Student: Which surface of the target, an aspartyl protease family protein from Bacillaceae, does this 64-residue minibinder cover?

Target: MELRVEDGLLIAKMGIEYQGKKLTLNNVLVDTGCSDSIFDTDLLAEIGLYVDYVNGMPTTMYGIGGKGEVCNQQIVNDLSIGGRVLNQFPLQLGITKDSYGFDGFIGLDFMMETNMVIDFSLIRSKL

Starting binder: SEKSYYKGVLRLIMGFYLASRGEDPNSFDVDKFNATDEQMIEAMVTYAGMDEEQAREALAIAKQ

Predicted structure:
């Protein structure tokens, strides 16, 4: 996973893989102020990870501005994000690309699950 | 765009709406709006956290 700072935002480039299908996400917001990670429904559908309308849970996520965003929470298994395999992980699927121009959001749930380390000395050298 | 956002919302929530009724959640085509306005408004109120006035406005924007 490669990190960069763009317009004052921490952005990741990462690979995702599901059932042998791979996709590169170039524009993922890394936000320690978010408790939940969200990925774009259309992008996950490209690797065969579809919204689970039977076992999923439609929910409203509230951001800093208090505006609600519609998401589906579902348990994922064998999903690789940034080289980390997720199992029994409650993931949010939402409309992030059309809403915000991001392929997804990495929040504290993913950071804690993967013991993510952010090294700002490497980020500055990449600018 | 705001149009693209509300079309995305509809695509997501109409799947849940149809599944709740025992229908195929993948049968909704947001480019054809192949459901009644009342169904789409009900789905937005139920699943998207909107009141009816917000849902009617969102639907109008999606259909522009």
């Amino acid at each position: 996973m490669e990190l960069r700072v763009e317009d004052g935002l921490l952005i990741a480039k990462m690979g995702i893989e599901y059932q042998g299908k791979k996709l590169t996400l170039n524009n993922v917001l890394v936000d320690t102020g978010c408790s939940d990670s969200i990925f774009d429904t259309d992008l996950l559908a490209e690797i065969g990870l579809y919204v689970d309308y039977v076992n999923g849970m439609p929910t409203t996520m509230y951001g800093i501005g208090g505006k609600g965003e519609v998401c589906n929470q579902q348990i994922v298994n064998d999903l690789s994000i940034g080289g980390r395999v997720l199992n029994q992980f409650p993931l949010q699927l939402g409309i992030t690309k059309d809403s915000y121009g991001f392929d997804g959001f990495i929040g504290l749930d993913f950071m804690m699950e993967t013991n993510m380390v952010i090294d700002f000395s490497l980020i500055r050298s990449k600018l | 765009s705001e149009k693209s956002y509300y079309k995305g919302v509809l695509r997501l929530i109409m799947g849940f709406y149809l599944a709740s009724r025992g229908e195929d959640p993948n049968s909704f085509d947001v480019d054809k709006f192949n459901a009644t306005d009342e169904q789409m408004i009900e789905a937005m109120v139920t699943y998207a956290g909107m009141d009816e006035e917000q849902a009617r406005e969102a639907l109008a924007i999606a259909k522009q």

Tutor: A largely nonpolar patch that includes the target's V51, Y53, P58, V70 and I95, bordered by D42, D98 and S99. The binder's first helix supplies most contacts, joined by a loop and the second helix. All structures and binding changes here are computed predictions, not measurements.

Student: Does V9W weaken binding?

Tutor: No, predicted binding looks unaffected. In the first helix, valine rests on the target's I95, while tryptophan reaches E69 and V70 instead. That seems an even trade, and the parent sequence, our best so far, stays.

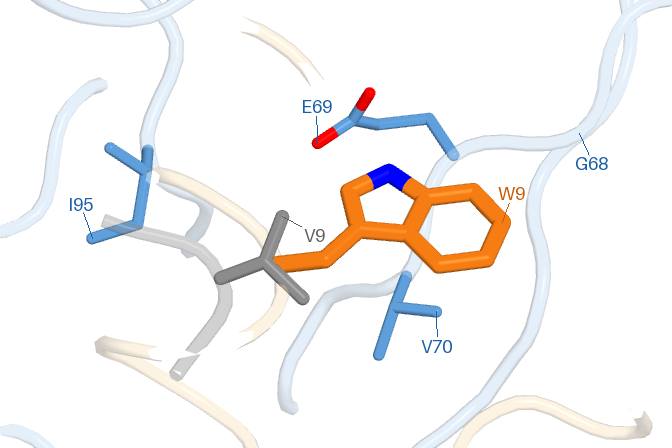
V9W by target E69, V70 and I95, with the old side chain gray, the new one orange and target residues blue. Throughout, dashed lines are the polar contacts of just the one model drawn; a bond that most other predictions lack is treated as absent in the text.

Student: How would binding shift with L12M and F16K?

Tutor: It would likely weaken, and no reliable pose emerges. Binder L12 normally meets the target's V51, V70, C71 and I95, and F16 meets V51, Y53, P58 and N72. Lysine brings charge to a greasy site, though either mutation could be responsible.

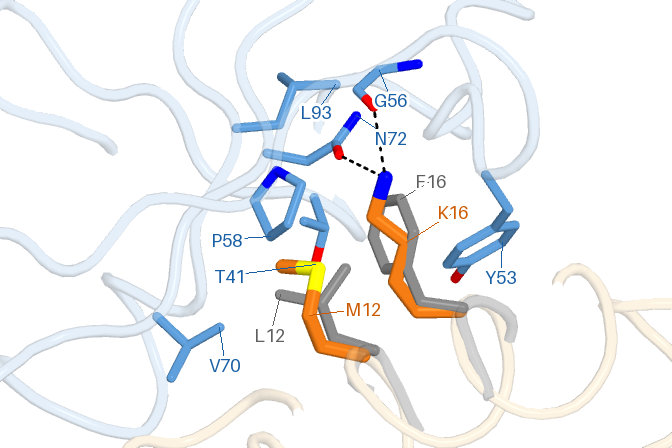
L12M and F16K near target Y53, P58, V70 and N72.

Student: Do L12A and I13F favour or disfavour binding?

Tutor: They are predicted to disfavour it, leaving the binder's placement uncertain. Alanine may underfill leucine's site, or phenylalanine may crowd a position that only grazed the target's V70.

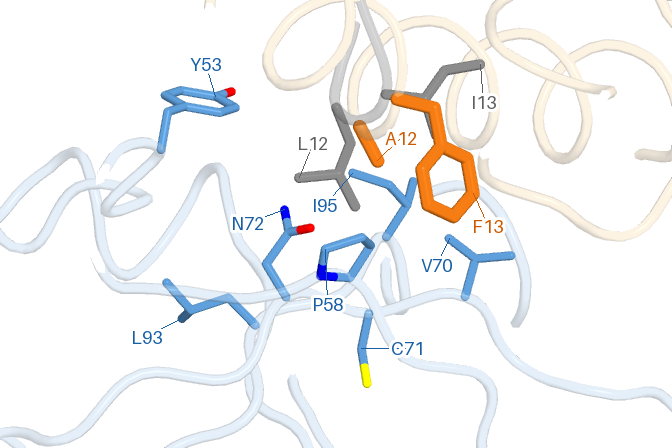
L12A and I13F near target V70, C71 and I95.

Student: Which direction does binding move with S4E and L12R?

Tutor: Downward, in the prediction, with no dependable pose. Binder S4 lies against the target's D98, which could repel glutamate, while arginine would put a charge among leucine's nonpolar partners.

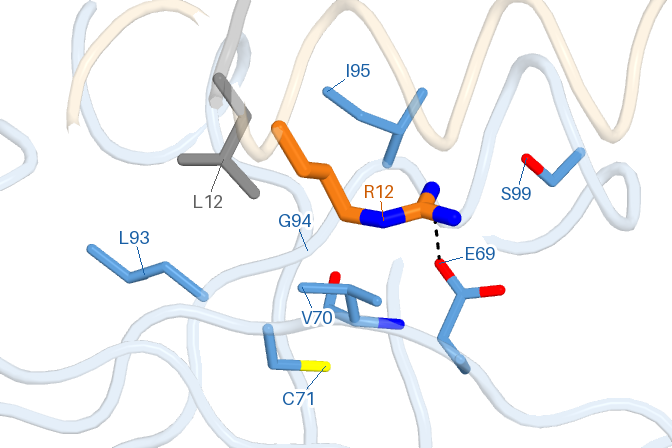
L12R near target V70, C71 and I95.

Student: Is L12V an improvement?

Tutor: No, modelled binding is about the same, so leucine stays. Valine loses the target's V51 but retains V70, C71 and I95, and binder F16 picks up target M57. A smaller branched hydrophobe apparently suffices.

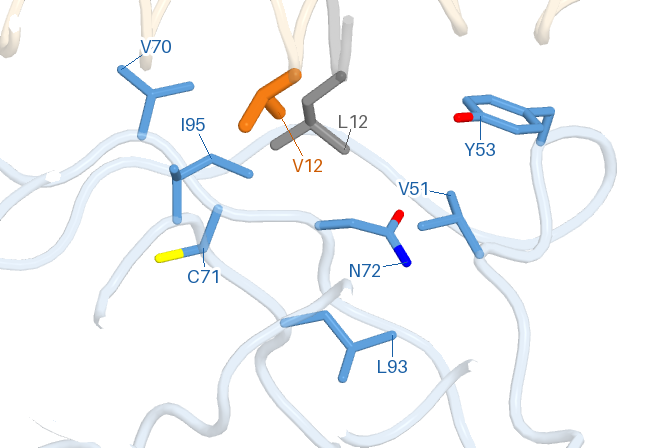
L12V among target V51, V70, C71 and I95.

Student: Could V9S and P25E weaken the interaction?

Tutor: Unlikely; it is expected to stay similar, and neither is kept. Serine gives up valine's contact with the target's I95, while glutamate in the binder's loop lies against target Y53 as proline did. New contacts from binder L12 and I13 may compensate.

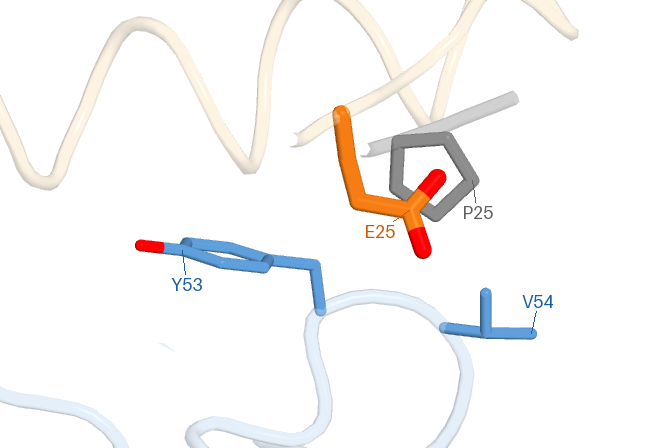
P25E beside target Y53 and V54.

Student: Does F16D weaken binding?

Tutor: Yes, it is predicted to, and the pose becomes uncertain. This single change implicates the binder's ring directly: a short, charged aspartate probably cannot replace its packing on the target's Y53 and P58.

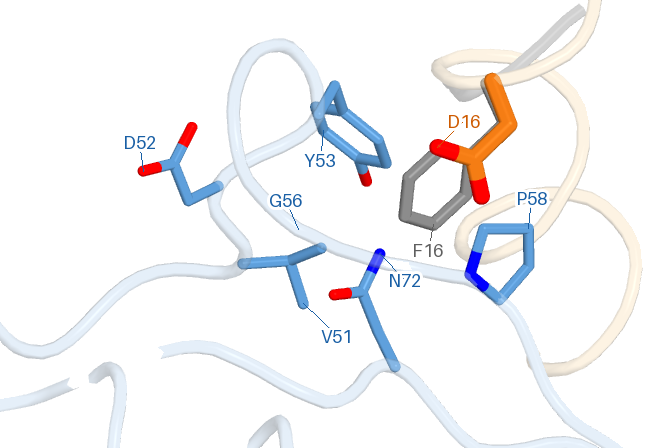
F16D near target V51, Y53, P58 and N72.

Student: How would binding respond to Y5F and G15P?

Tutor: It would probably weaken, with no convincing pose. Binder Y5 touched the target's S99, and G15 skimmed Y53. Proline inside a helix is the likelier culprit, since it disrupts backbone hydrogen bonding, but the lost hydroxyl could also matter.

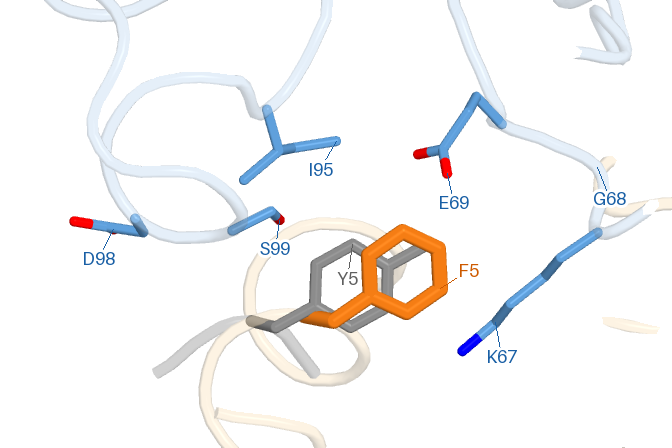
Y5F near target I95, D98 and S99.

Student: Does A48W favour or disfavour binding?

Tutor: It strongly favours predicted binding and enters the parent sequence. Alanine in the second helix hardly reached the target's T60 and V70; tryptophan packs against V70, plausibly filling empty space. Binder S4 also gains a hydrogen bond to target D98, and Y5 settles against I95 and D98, although F16 leaves V51.

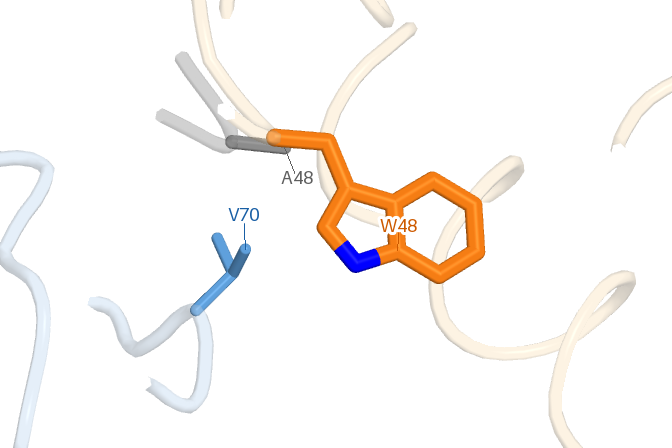
A48W beside target V70.

Student: Which way does binding go with V9H?

Tutor: Downward, by the prediction, so valine stays. Histidine keeps valine's contacts with the target's V70 and I95 and adds a hydrogen bond to E69. However, binder Y5, itself bonded to E69 in the parent sequence, loses its packing on I95 and D98. Perhaps the two rings crowd each other.

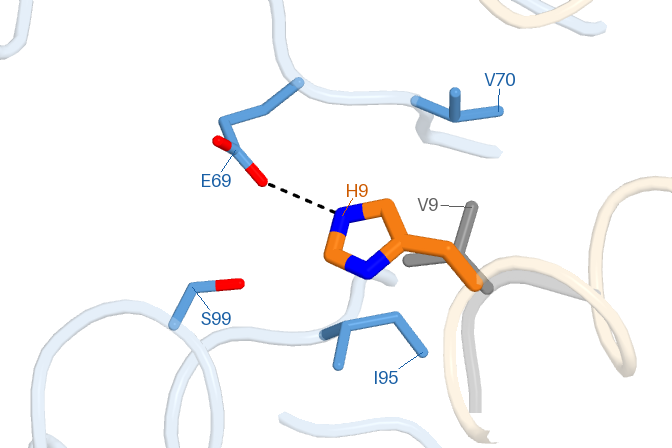
V9H near target E69, V70 and I95.

Student: Are V9I and L12F an improvement?

Tutor: No, a large predicted regression, without a trustworthy pose. Binder V9 sat on the target's V70 and I95, while L12 nestled among V51, Y53, V70 and C71, its backbone hydrogen-bonded to Y53. Phenylalanine may be too bulky there, though isoleucine could share the blame.

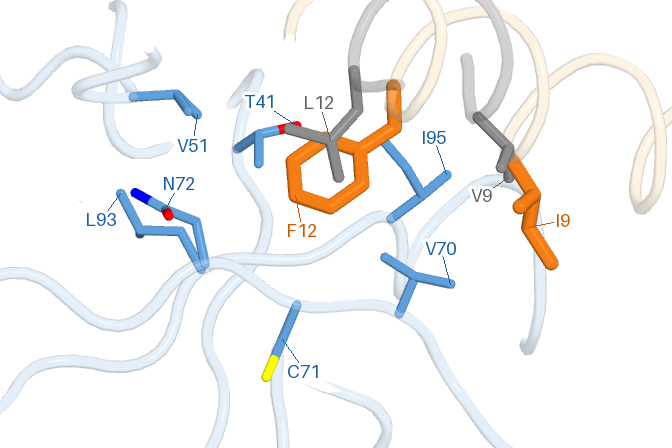
L12F and V9I near target V51, V70, C71 and I95.

Student: Could Y5M and R11Q weaken the interaction?

Tutor: Unlikely; they are expected to strengthen it, and both join the parent sequence. Methionine keeps tyrosine's contacts with the target's D98 and S99 but drops I95 and the E69 hydrogen bond. Glutamine gives up arginine's salt bridge to target D42 and only brushes Y53. Binder S4 also loses its hydrogen bond, so the contacts leave this gain unexplained.

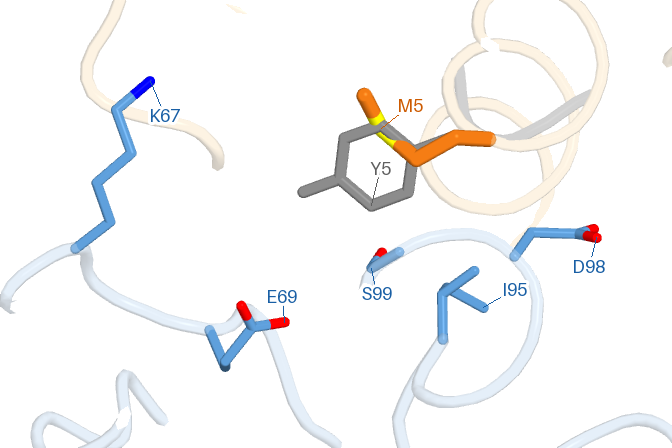
Y5M near target E69, I95, D98 and S99.

Student: Do V9H and I13V weaken binding?

Tutor: No, they strengthen it in the model, and both are carried forward. Histidine keeps valine's contact with the target's I95 and hydrogen-bonds to E69, while binder S4 regains its bond to D98. Position 13 grazes target V70 before and after. Histidine may fare better now that binder Y5 is gone, but I13V or the earlier R11Q could also contribute.

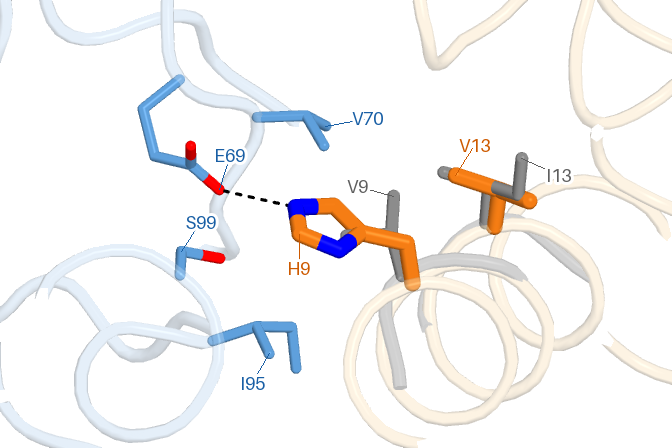
V9H and I13V near target E69, V70 and I95.

Student: How would binding shift with G8I?

Tutor: It would likely weaken sharply. Glycine scarcely met the target's I95, whereas isoleucine presses on I95 and D98. Other contacts appear too, but binder M5 loses target S99. The added bulk may disturb how the helix sits, though the contacts alone do not explain so large a drop.

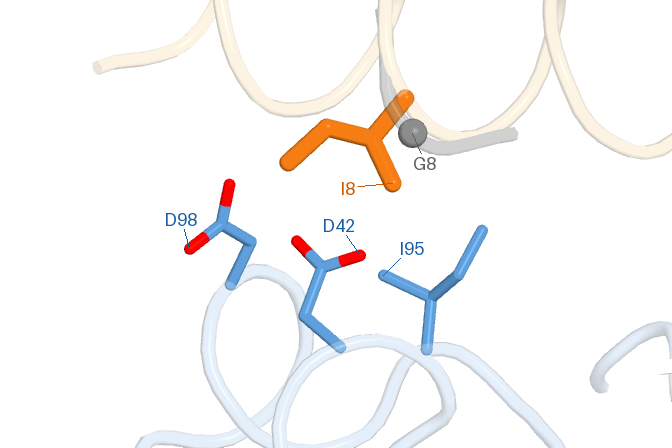
G8I near target D42, I95 and D98.

Student: Do G15V and F16E favour or disfavour binding?

Tutor: They heavily disfavour it in the prediction, and no clear pose remains. Glutamate replaces the ring that covered the target's Y53, P58 and N72, echoing F16D. Valine may also crowd Y53 where glycine left room.

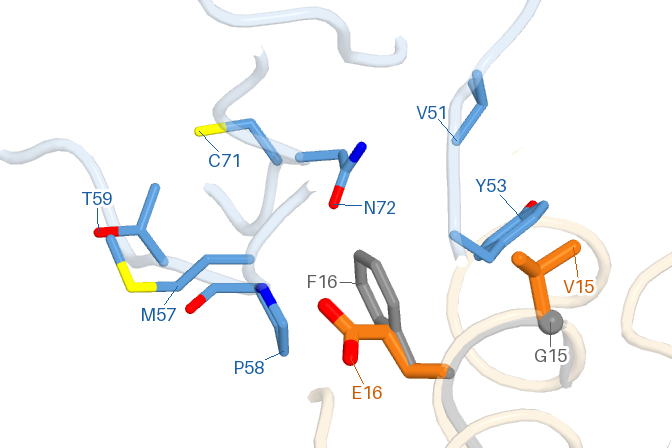
F16E and G15V, laid onto the earlier design's pose, near target Y53, P58 and N72.

Student: Which direction does binding move with P25K?

Tutor: Steeply downward, as modelled. Lysine preserves proline's contact with the target's Y53 and adds V54, so lost packing is no explanation. Glutamate was tolerated here in an earlier mutant, alongside V9S, which suggests lysine's charge or length matters more than losing proline.

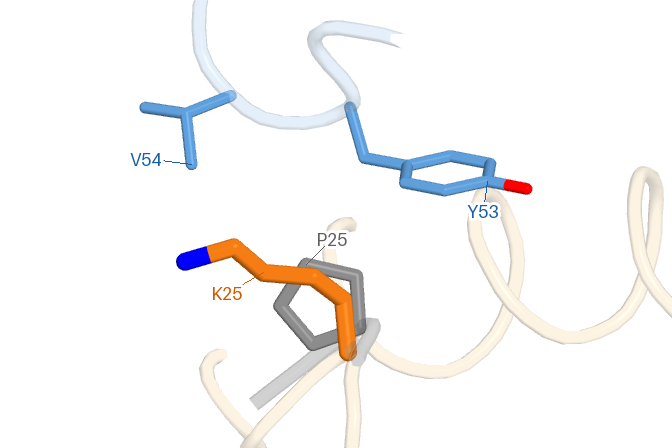
P25K beside target Y53 and V54.

Student: Is the mutant with F16N and W48I an improvement?

Tutor: No, a predicted regression. Asparagine still touches the target's Y53 and P58 and hydrogen-bonds to N72, but isoleucine hardly reaches V70, where tryptophan packed. Binder S4 also loses its bond to target D98. One new polar bond probably cannot repay the loss of two aromatic side chains, though their shares cannot be separated.

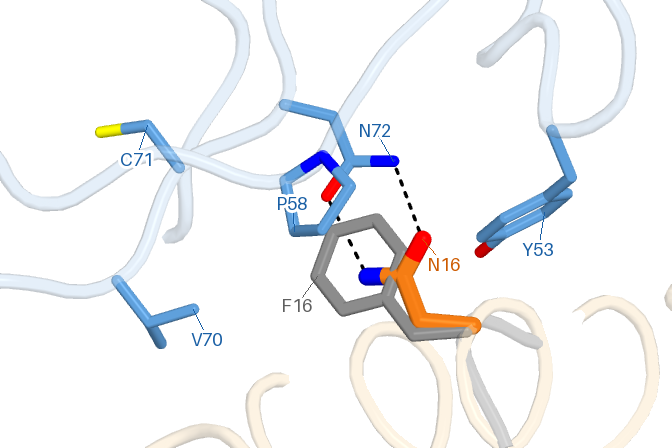
F16N near target Y53, P58 and N72.

Student: Which design comes out best overall?

Tutor: The one carrying Y5M, V9H, R11Q, I13V and A48W. It has a confidently modelled interface and is predicted to bind far better than the start.

Final binder: SEKSMYKGHLQLVMGFYLASRGEDPNSFDVDKFNATDEQMIEAMVTYWGMDEEQAREALAIAKQ

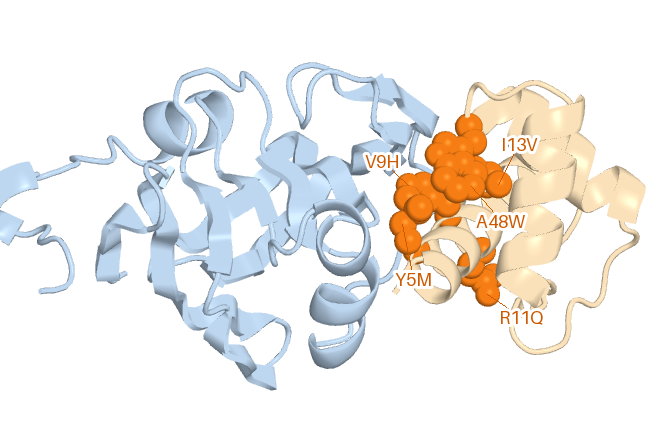
The final complex, with the target pale blue, the binder pale orange and side chains that differ from the start as orange spheres.

Student: So what does this target want from a binder?

Tutor: The predictions favour a nonpolar core: a branched aliphatic residue at binder position 12 by the target's V51 and Y53, phenylalanine at 16 over Y53, P58 and N72, and tryptophan at 48 on V70. Binder P25 and Y47 flank this core, against target Y53 and P58 respectively.

At the polar rim, they favour binder S4 bonding to target D98, M5 lying on D98 and S99, and H9 bonding to E69, although histidine appears in an improved mutant only alongside M5, Q11 and V13. The salt bridge to target D42 appears dispensable.

They disfavour bulk at binder position 8, charge at 16 and lysine at 25. Less certainly, since these came in paired mutations, they argue against replacing G15 or putting a tiny, aromatic or charged side chain at 12.